The target was holo-[acyl-carrier-protein] synthase.

Target sequence: MILGLGVDIVQISRIEAALKRHGRRFENRLFTAEELAYCRKRPRPALHLAGRFAAKEAASKALGTGMRGVSFREIEIIREPSGRPGLRFHGRAAEVARALGVRTAFVSLSHEQGVAVAVVVLEG

Starting minibinder sequence: SVVDVIEPEDARRIARALRESGVDPAQATFEEAERRYERGELTQEGMAAFAAIRVLANNGFSRLARDLFRELGAVQ

Predicted structure:
Amino acid sequence: MILGLGVDIVQISRIEAALKRHGRRFENRLFTAEELAYCRKRPRPALHLAGRFAAKEAASKALGTGMRGVSFREIEIIREPSGRPGLRFHGRAAEVARALGVRTAFVSLSHEQGVAVAVVVLEG
Amino acid sequence: SVVDVIEPEDARRIARALRESGVDPAQATFEEAERRYERGELTQEGMAAFAAIRVLANNGFSRLARDLFRELGAVQ
């Protein structure tokens, strides 16, 4: 059963500007060390960070909280053994997911002409 | 209803982007929108909007993607 669906679309240039303006403070507030390590190894780190930003927003919408009730770092985009992106919830986000009865979470990220797109489906 | 599980403002933004691209779900079929997406024949916002639906279809959620597209036709 679909318990939640979230979609978010973000301009990559917005993330680039935030990185330029705020640097590590922006990065550390929004991303886990593991996420930063992965994205920094990619040819265009800001593109991948924008994708994760969109995915975290999408997940918060799918949970029904928005980012008001959970923090960005509590919604972690991971790499599954298959190489596909996955979601890991921590802290308050994990509590909300459990209370909703979430058994599986699907995430996909894409980018298209300067825009990052993310979709999250939560299943019970 | 599928569209009811996403934030209303996101649904409105997606529906508007599709309408402005000429693939309003109230007028166009999913297949028409998909063909134009594959050819790059939507506005920048329309490409992004349909990309979200395309991602669902490509990852085992084809019925969800089609239902969402259809239901967006009723979104103001």

All structures and effects on binding described here were computed, not measured.

For p.Ile14Lys, in the binder's first helix, predicted binding to the target was lower. Neither this variant nor its parent, the starting design, could be placed reliably on the target, so no contact explained the result. Ile14 was retained.

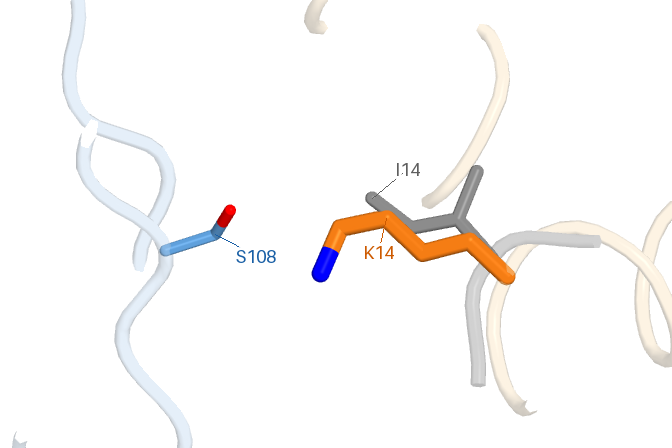
The p.Ile14Lys edit near target Ser108, with the parent overlaid on the variant's pose, the old side chain in gray, the new one in orange and the target in blue. These views use one predicted model apiece and draw its polar contacts as dashes; the description keeps to bonds found in a majority of the models.

The p.Phe61Asp variant showed poorer predicted binding. An aromatic loop residue became small and charged, which may have removed useful nonpolar surface, but the binding geometry remained uncertain. Phe61 stayed.

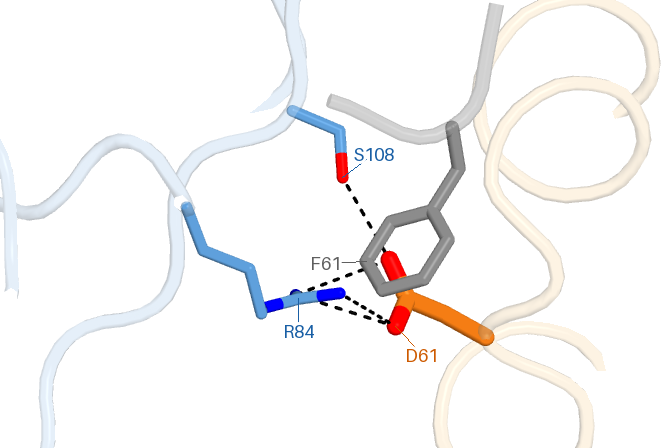
The p.Phe61Asp edit near target Arg84 and Ser108, with the parent overlaid on the variant's pose.

For the p.Ala52Ile variant, the computed strength of binding shrank. The edit added branched bulk to the third helix, again without a dependable pose to explain the loss. The parent was unchanged.

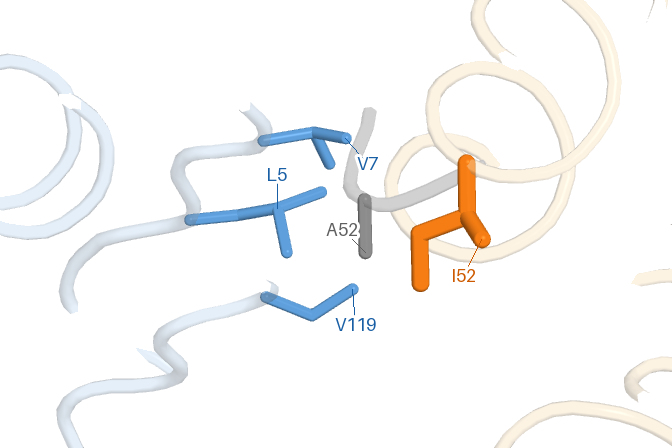
The p.Ala52Ile edit near target Leu5, Val7 and Val119, with the parent overlaid on the variant's pose.

With p.Val5Leu, p.Ile14Leu and p.Leu64Met together, the predicted binding outlook was negative. These conservative edits lay in a loop, the first helix and the fourth helix, respectively. No convincing interface emerged to distinguish their effects, and the combination was dropped.

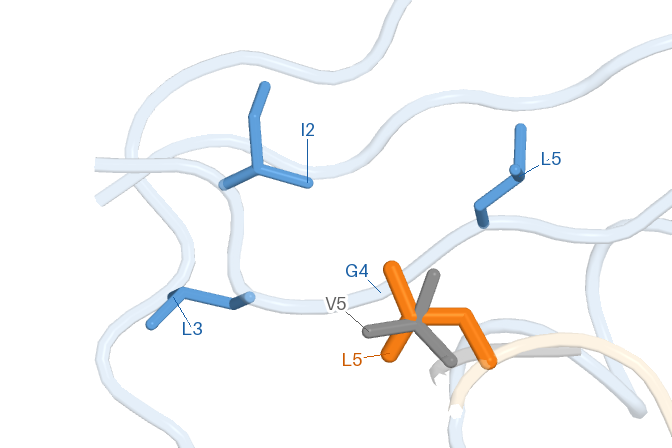
The p.Val5Leu edit of the combined variant beside target Ile2, Leu3, Gly4 and Leu5.

Once p.Val5Leu was considered alone, binding was expected to increase greatly relative to the parent. The binder now adopted a well-defined pose, its new leucine resting against target Ile2 and Leu5. Leucine probably reached this nonpolar patch better than the shorter valine. By comparison, p.Ile14Leu, p.Leu64Met or both had cancelled the benefit in the preceding variant. The p.Val5Leu variant became the parent.

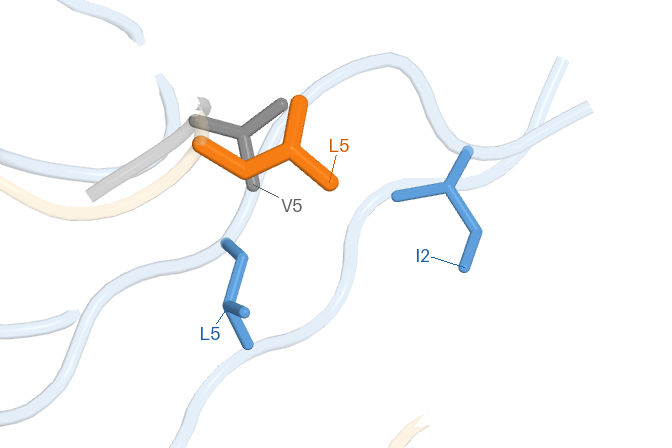
The p.Val5Leu edit beside target Ile2 and Leu5.

For p.Glu7Ile, p.Arg13Lys and p.Asn59Thr combined, modelled binding was much lower. In the parent, the loop residue Glu7 lay against target Lys61, and Asn59 in the third helix met target Phe106. Arg13 in the first helix contacted target Ile9 and hydrogen-bonded to its backbone. The variant had no reliable placement and was discarded, with no single edit identifiable as the cause.

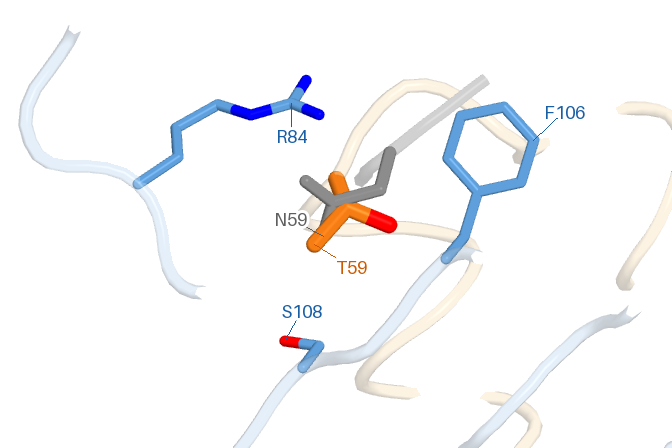
The p.Asn59Thr edit near target Arg84, Phe106 and Ser108.

The p.Leu5Tyr variant showed far poorer predicted binding. The tyrosine still met target Leu5 but exchanged the contact with target Ile2 for one with Gly4, while binder Asp10 came close to the similarly charged target Asp8. The larger ring apparently fitted the aliphatic patch poorly and may have shifted the neighboring helix. Leucine was kept.

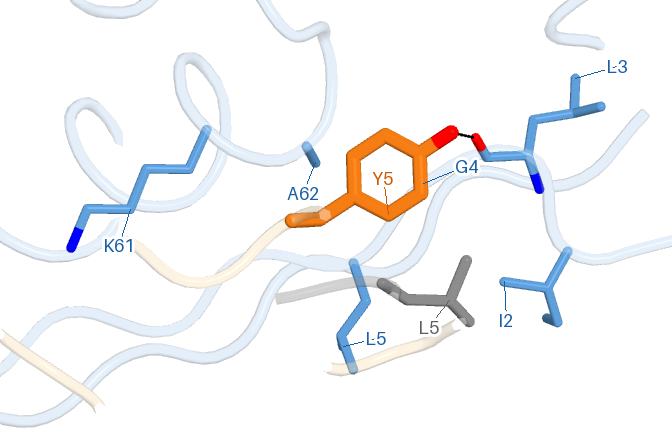
The p.Leu5Tyr edit among target Ile2, Leu3, Gly4, Leu5, Lys61 and Ala62.

For the p.Asn59Phe variant, the predicted strength of binding shrank sharply. Asn59 had adjoined target Phe106, but a ring here gave no dependable pose, let alone an identifiable aromatic pairing. The site may have lacked room for it, and the edit was rejected.

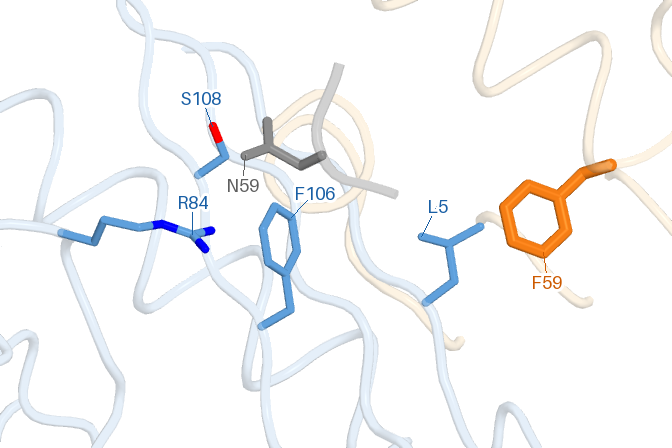
The p.Asn59Phe edit near target Leu5, Arg84, Phe106 and Ser108, with the variant overlaid on the parent's pose.

The computed binding outlook for p.Val55Tyr was strongly negative. Val55, in the third helix, had sat against the target's strand residues Ser108 and Val119. Tyrosine kept the Ser108 contact and hydrogen-bonded to target Ser110 and Glu112, but left Val119, while binder Tyr37 parted from Glu112. The new hydrogen bonds seemingly could not repay the lost nonpolar fit, since polar groups must shed water to form them. The parent stood.

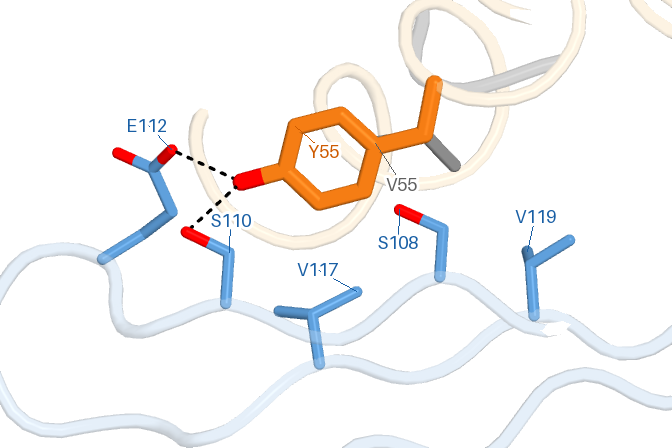
The p.Val55Tyr edit among target Ser108, Ser110, Glu112, Val117 and Val119.

Once p.Glu7Asp, p.Asp10Glu and p.Ala49Ile were combined, binding was expected to decrease greatly. Binder Asp7 made no stable contact, and Glu10 preserved the salt bridge from the first helix to target Lys61 but approached target Asp8. In the third helix, Ile49 pressed on target Ile9, which alanine had only grazed, and Ala48 moved from Ile9 to target Val117. Binder Ile14 and Gln44 gained contacts with target Val7 and Gln113, respectively, while Tyr37 lost target Glu112. Poorer charge placement may have outweighed the added packing, though the edits' effects were not separable. None was kept.

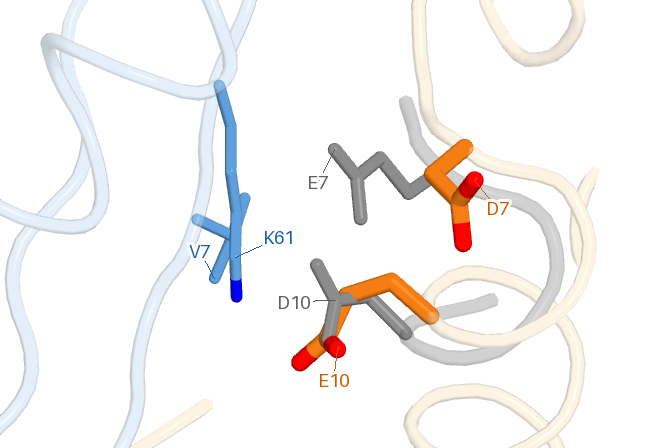
The p.Asp10Glu and p.Glu7Asp edits near target Val7 and Lys61.

For p.Asp10Asn, predicted binding was far lower. Aspartate had lain against target Lys61 and formed a salt bridge with it, whereas asparagine hydrogen-bonded to the backbone of target Val7. Because the two side chains are almost equal in size, the result pointed to the charge. Asp10 remained.

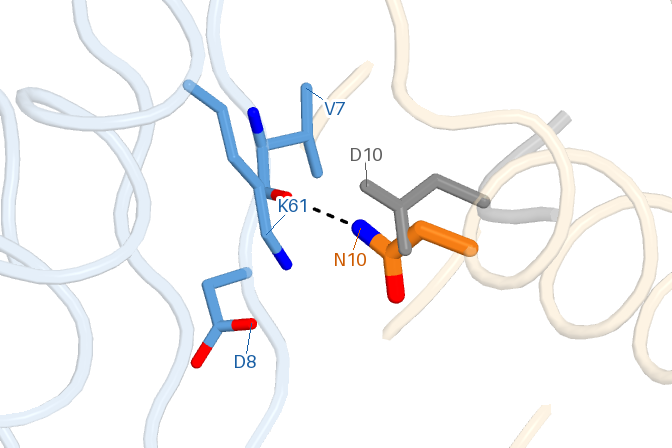
The p.Asp10Asn edit near target Val7, Asp8 and Lys61.

The variant carrying p.Asp10Asn, p.Ala49Thr and p.Ala51Arg showed much poorer modelled binding. Asn10 again traded the salt bridge for a backbone hydrogen bond, and Thr49, like alanine, only brushed target Ile9. In the third helix, where Ala51 had touched target Glu112, arginine formed a salt bridge with it, met target Ser110 and hydrogen-bonded to the backbone of target His111. Binder Ile14 gained target Val7, but Glu7 lost target Lys61, Tyr37 lost Glu112, and Arg13 approached the positive charge of Lys61. The new ion pair apparently could not offset the disruption around that lysine, and the variant was set aside.

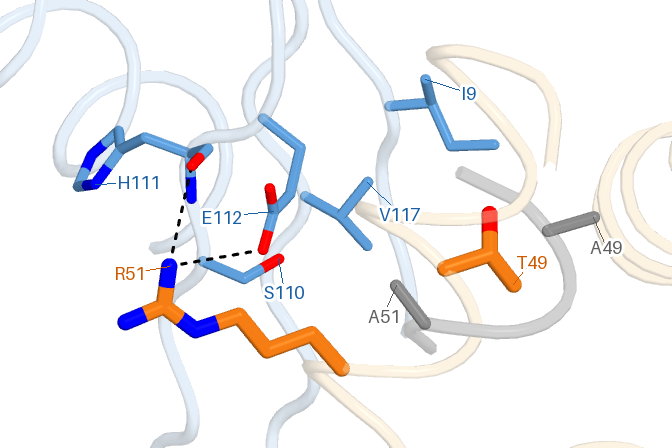
The p.Ala51Arg and p.Ala49Thr edits among target Ile9, Ser110, His111, Glu112 and Val117.

For the p.Ala48Val variant, the computed strength of binding fell steeply. Ala48 had nestled against target Ile9, and with valine the binder could no longer be positioned reliably. The third helix probably lay too close to the target here to admit a branched side chain. Alanine was retained.

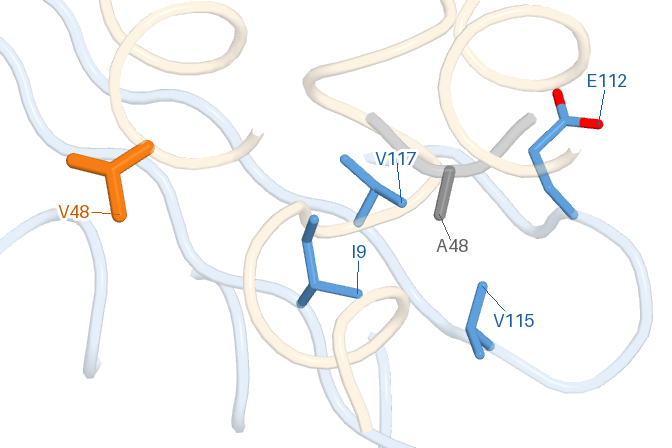
The p.Ala48Val edit near target Ile9, Glu112, Val115 and Val117, with the variant overlaid on the parent's pose.

With p.Met47His, p.Asn59Ser and p.Leu64Glu together, the predicted binding outlook was strongly positive. Met47 in the third helix had only skimmed target Glu112 and Gln113, whereas histidine hydrogen-bonded to the former and lay against the latter. Ser59 replaced the contact with target Phe106 by a hydrogen bond to target Ser108. Glu64 reached target Ile2, where leucine had had no stable partner. Binder Tyr37 and Ala51 both lost their packing against Glu112, suggesting that it was dispensable. Better-matched polar groups plausibly helped, but no edit could be credited alone. All three passed into the new parent.

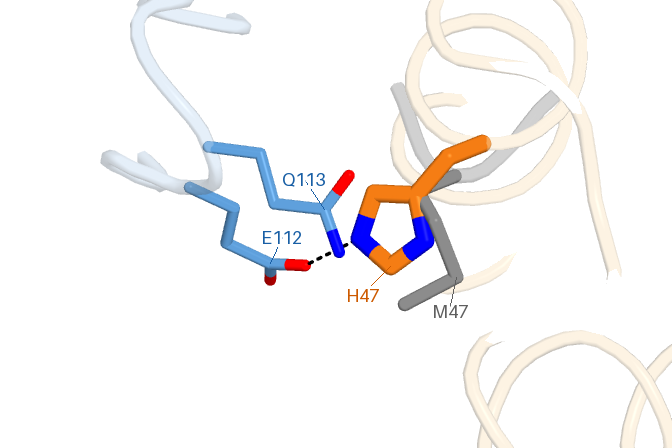
The p.Met47His edit beside target Glu112 and Gln113.

Once p.Glu7Asp was considered on its own, binding was expected to decrease relative to this parent. Glutamate had reached target Lys61, but aspartate, with the same charge and one methylene fewer, held no lasting contact. Length therefore seemed to matter, and Glu7 stayed.

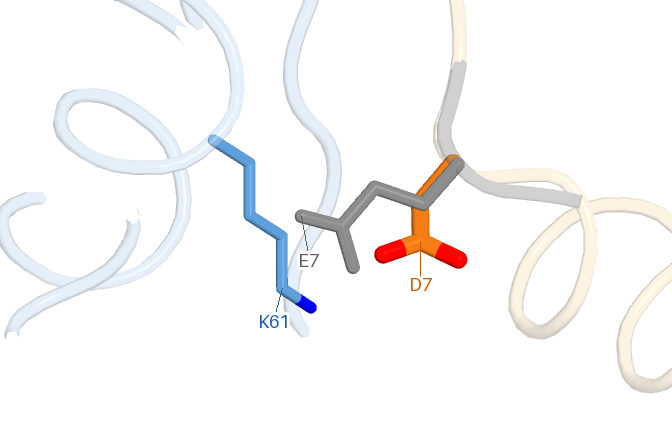
The p.Glu7Asp edit near target Lys61.

For p.Val55Leu, predicted binding was higher. Leucine preserved the contacts with target Ser108 and Val119 and added Leu109 and Val117, while binder Gln44 gained target Val115. Unlike tyrosine, it appeared to fill more of the strand surface without abandoning the original nonpolar contact. The edit was carried forward.

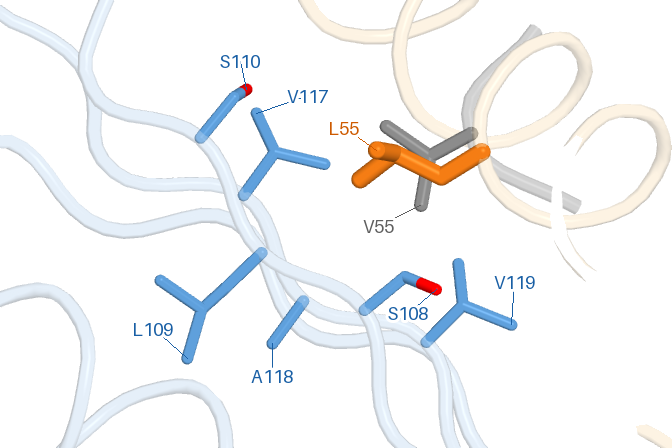
The p.Val55Leu edit among target Ser108, Leu109, Ser110, Val117, Ala118 and Val119.

The best design thus combined p.Val5Leu, p.Met47His, p.Val55Leu, p.Asn59Ser and p.Leu64Glu. It had a confidently modelled interface and far better predicted binding than the start.

Its sequence was: SVVDLIEPEDARRIARALRESGVDPAQATFEEAERRYERGELTQEGHAAFAAIRLLANSGFSREARDLFRELGAVQ

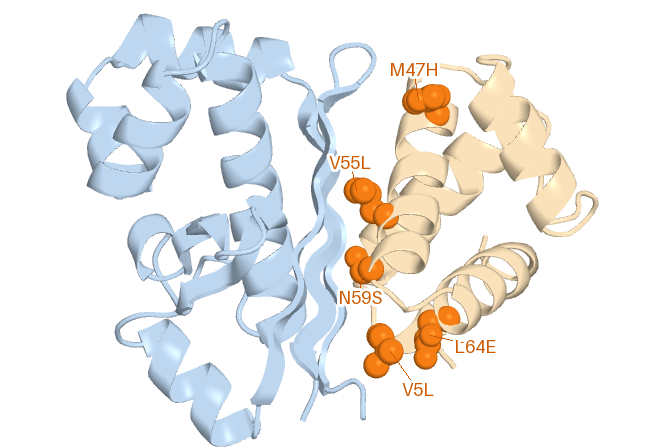
The whole final complex, with the target in pale blue, the binder in pale orange and the side chains that differ from the start as orange spheres.

Overall, the predictions favored closely fitted nonpolar side chains over the target's strands. Binder Leu5, Ile6 and Leu56 gathered around target Leu5, Leu55 covered target Val117 and Val119, and the small Ala48 sat against target Ile9 and Val115. The aromatic Phe61 spanned target Ile2, Phe106, Val121 and Glu123, with Glu64 also touching Ile2.

Around this core, the predictions favored polar groups of suitable charge and reach: binder Glu7 and Asp10 at target Lys61, Arg13 at the backbone of target Ile9, Tyr37 and His47 at target Glu112, Gln44 at target Gln11 and the Gln113 backbone, and Ser59 at target Ser108. Of these polar choices, only Glu7 and Asp10 were directly supported by single edits. The predictions disfavored aromatic rings at binder positions 5, 55 and 59, branched bulk at 48 and 52, lysine at 14, aspartate at 61, a shorter acid at 7 and loss of the negative charge at 10.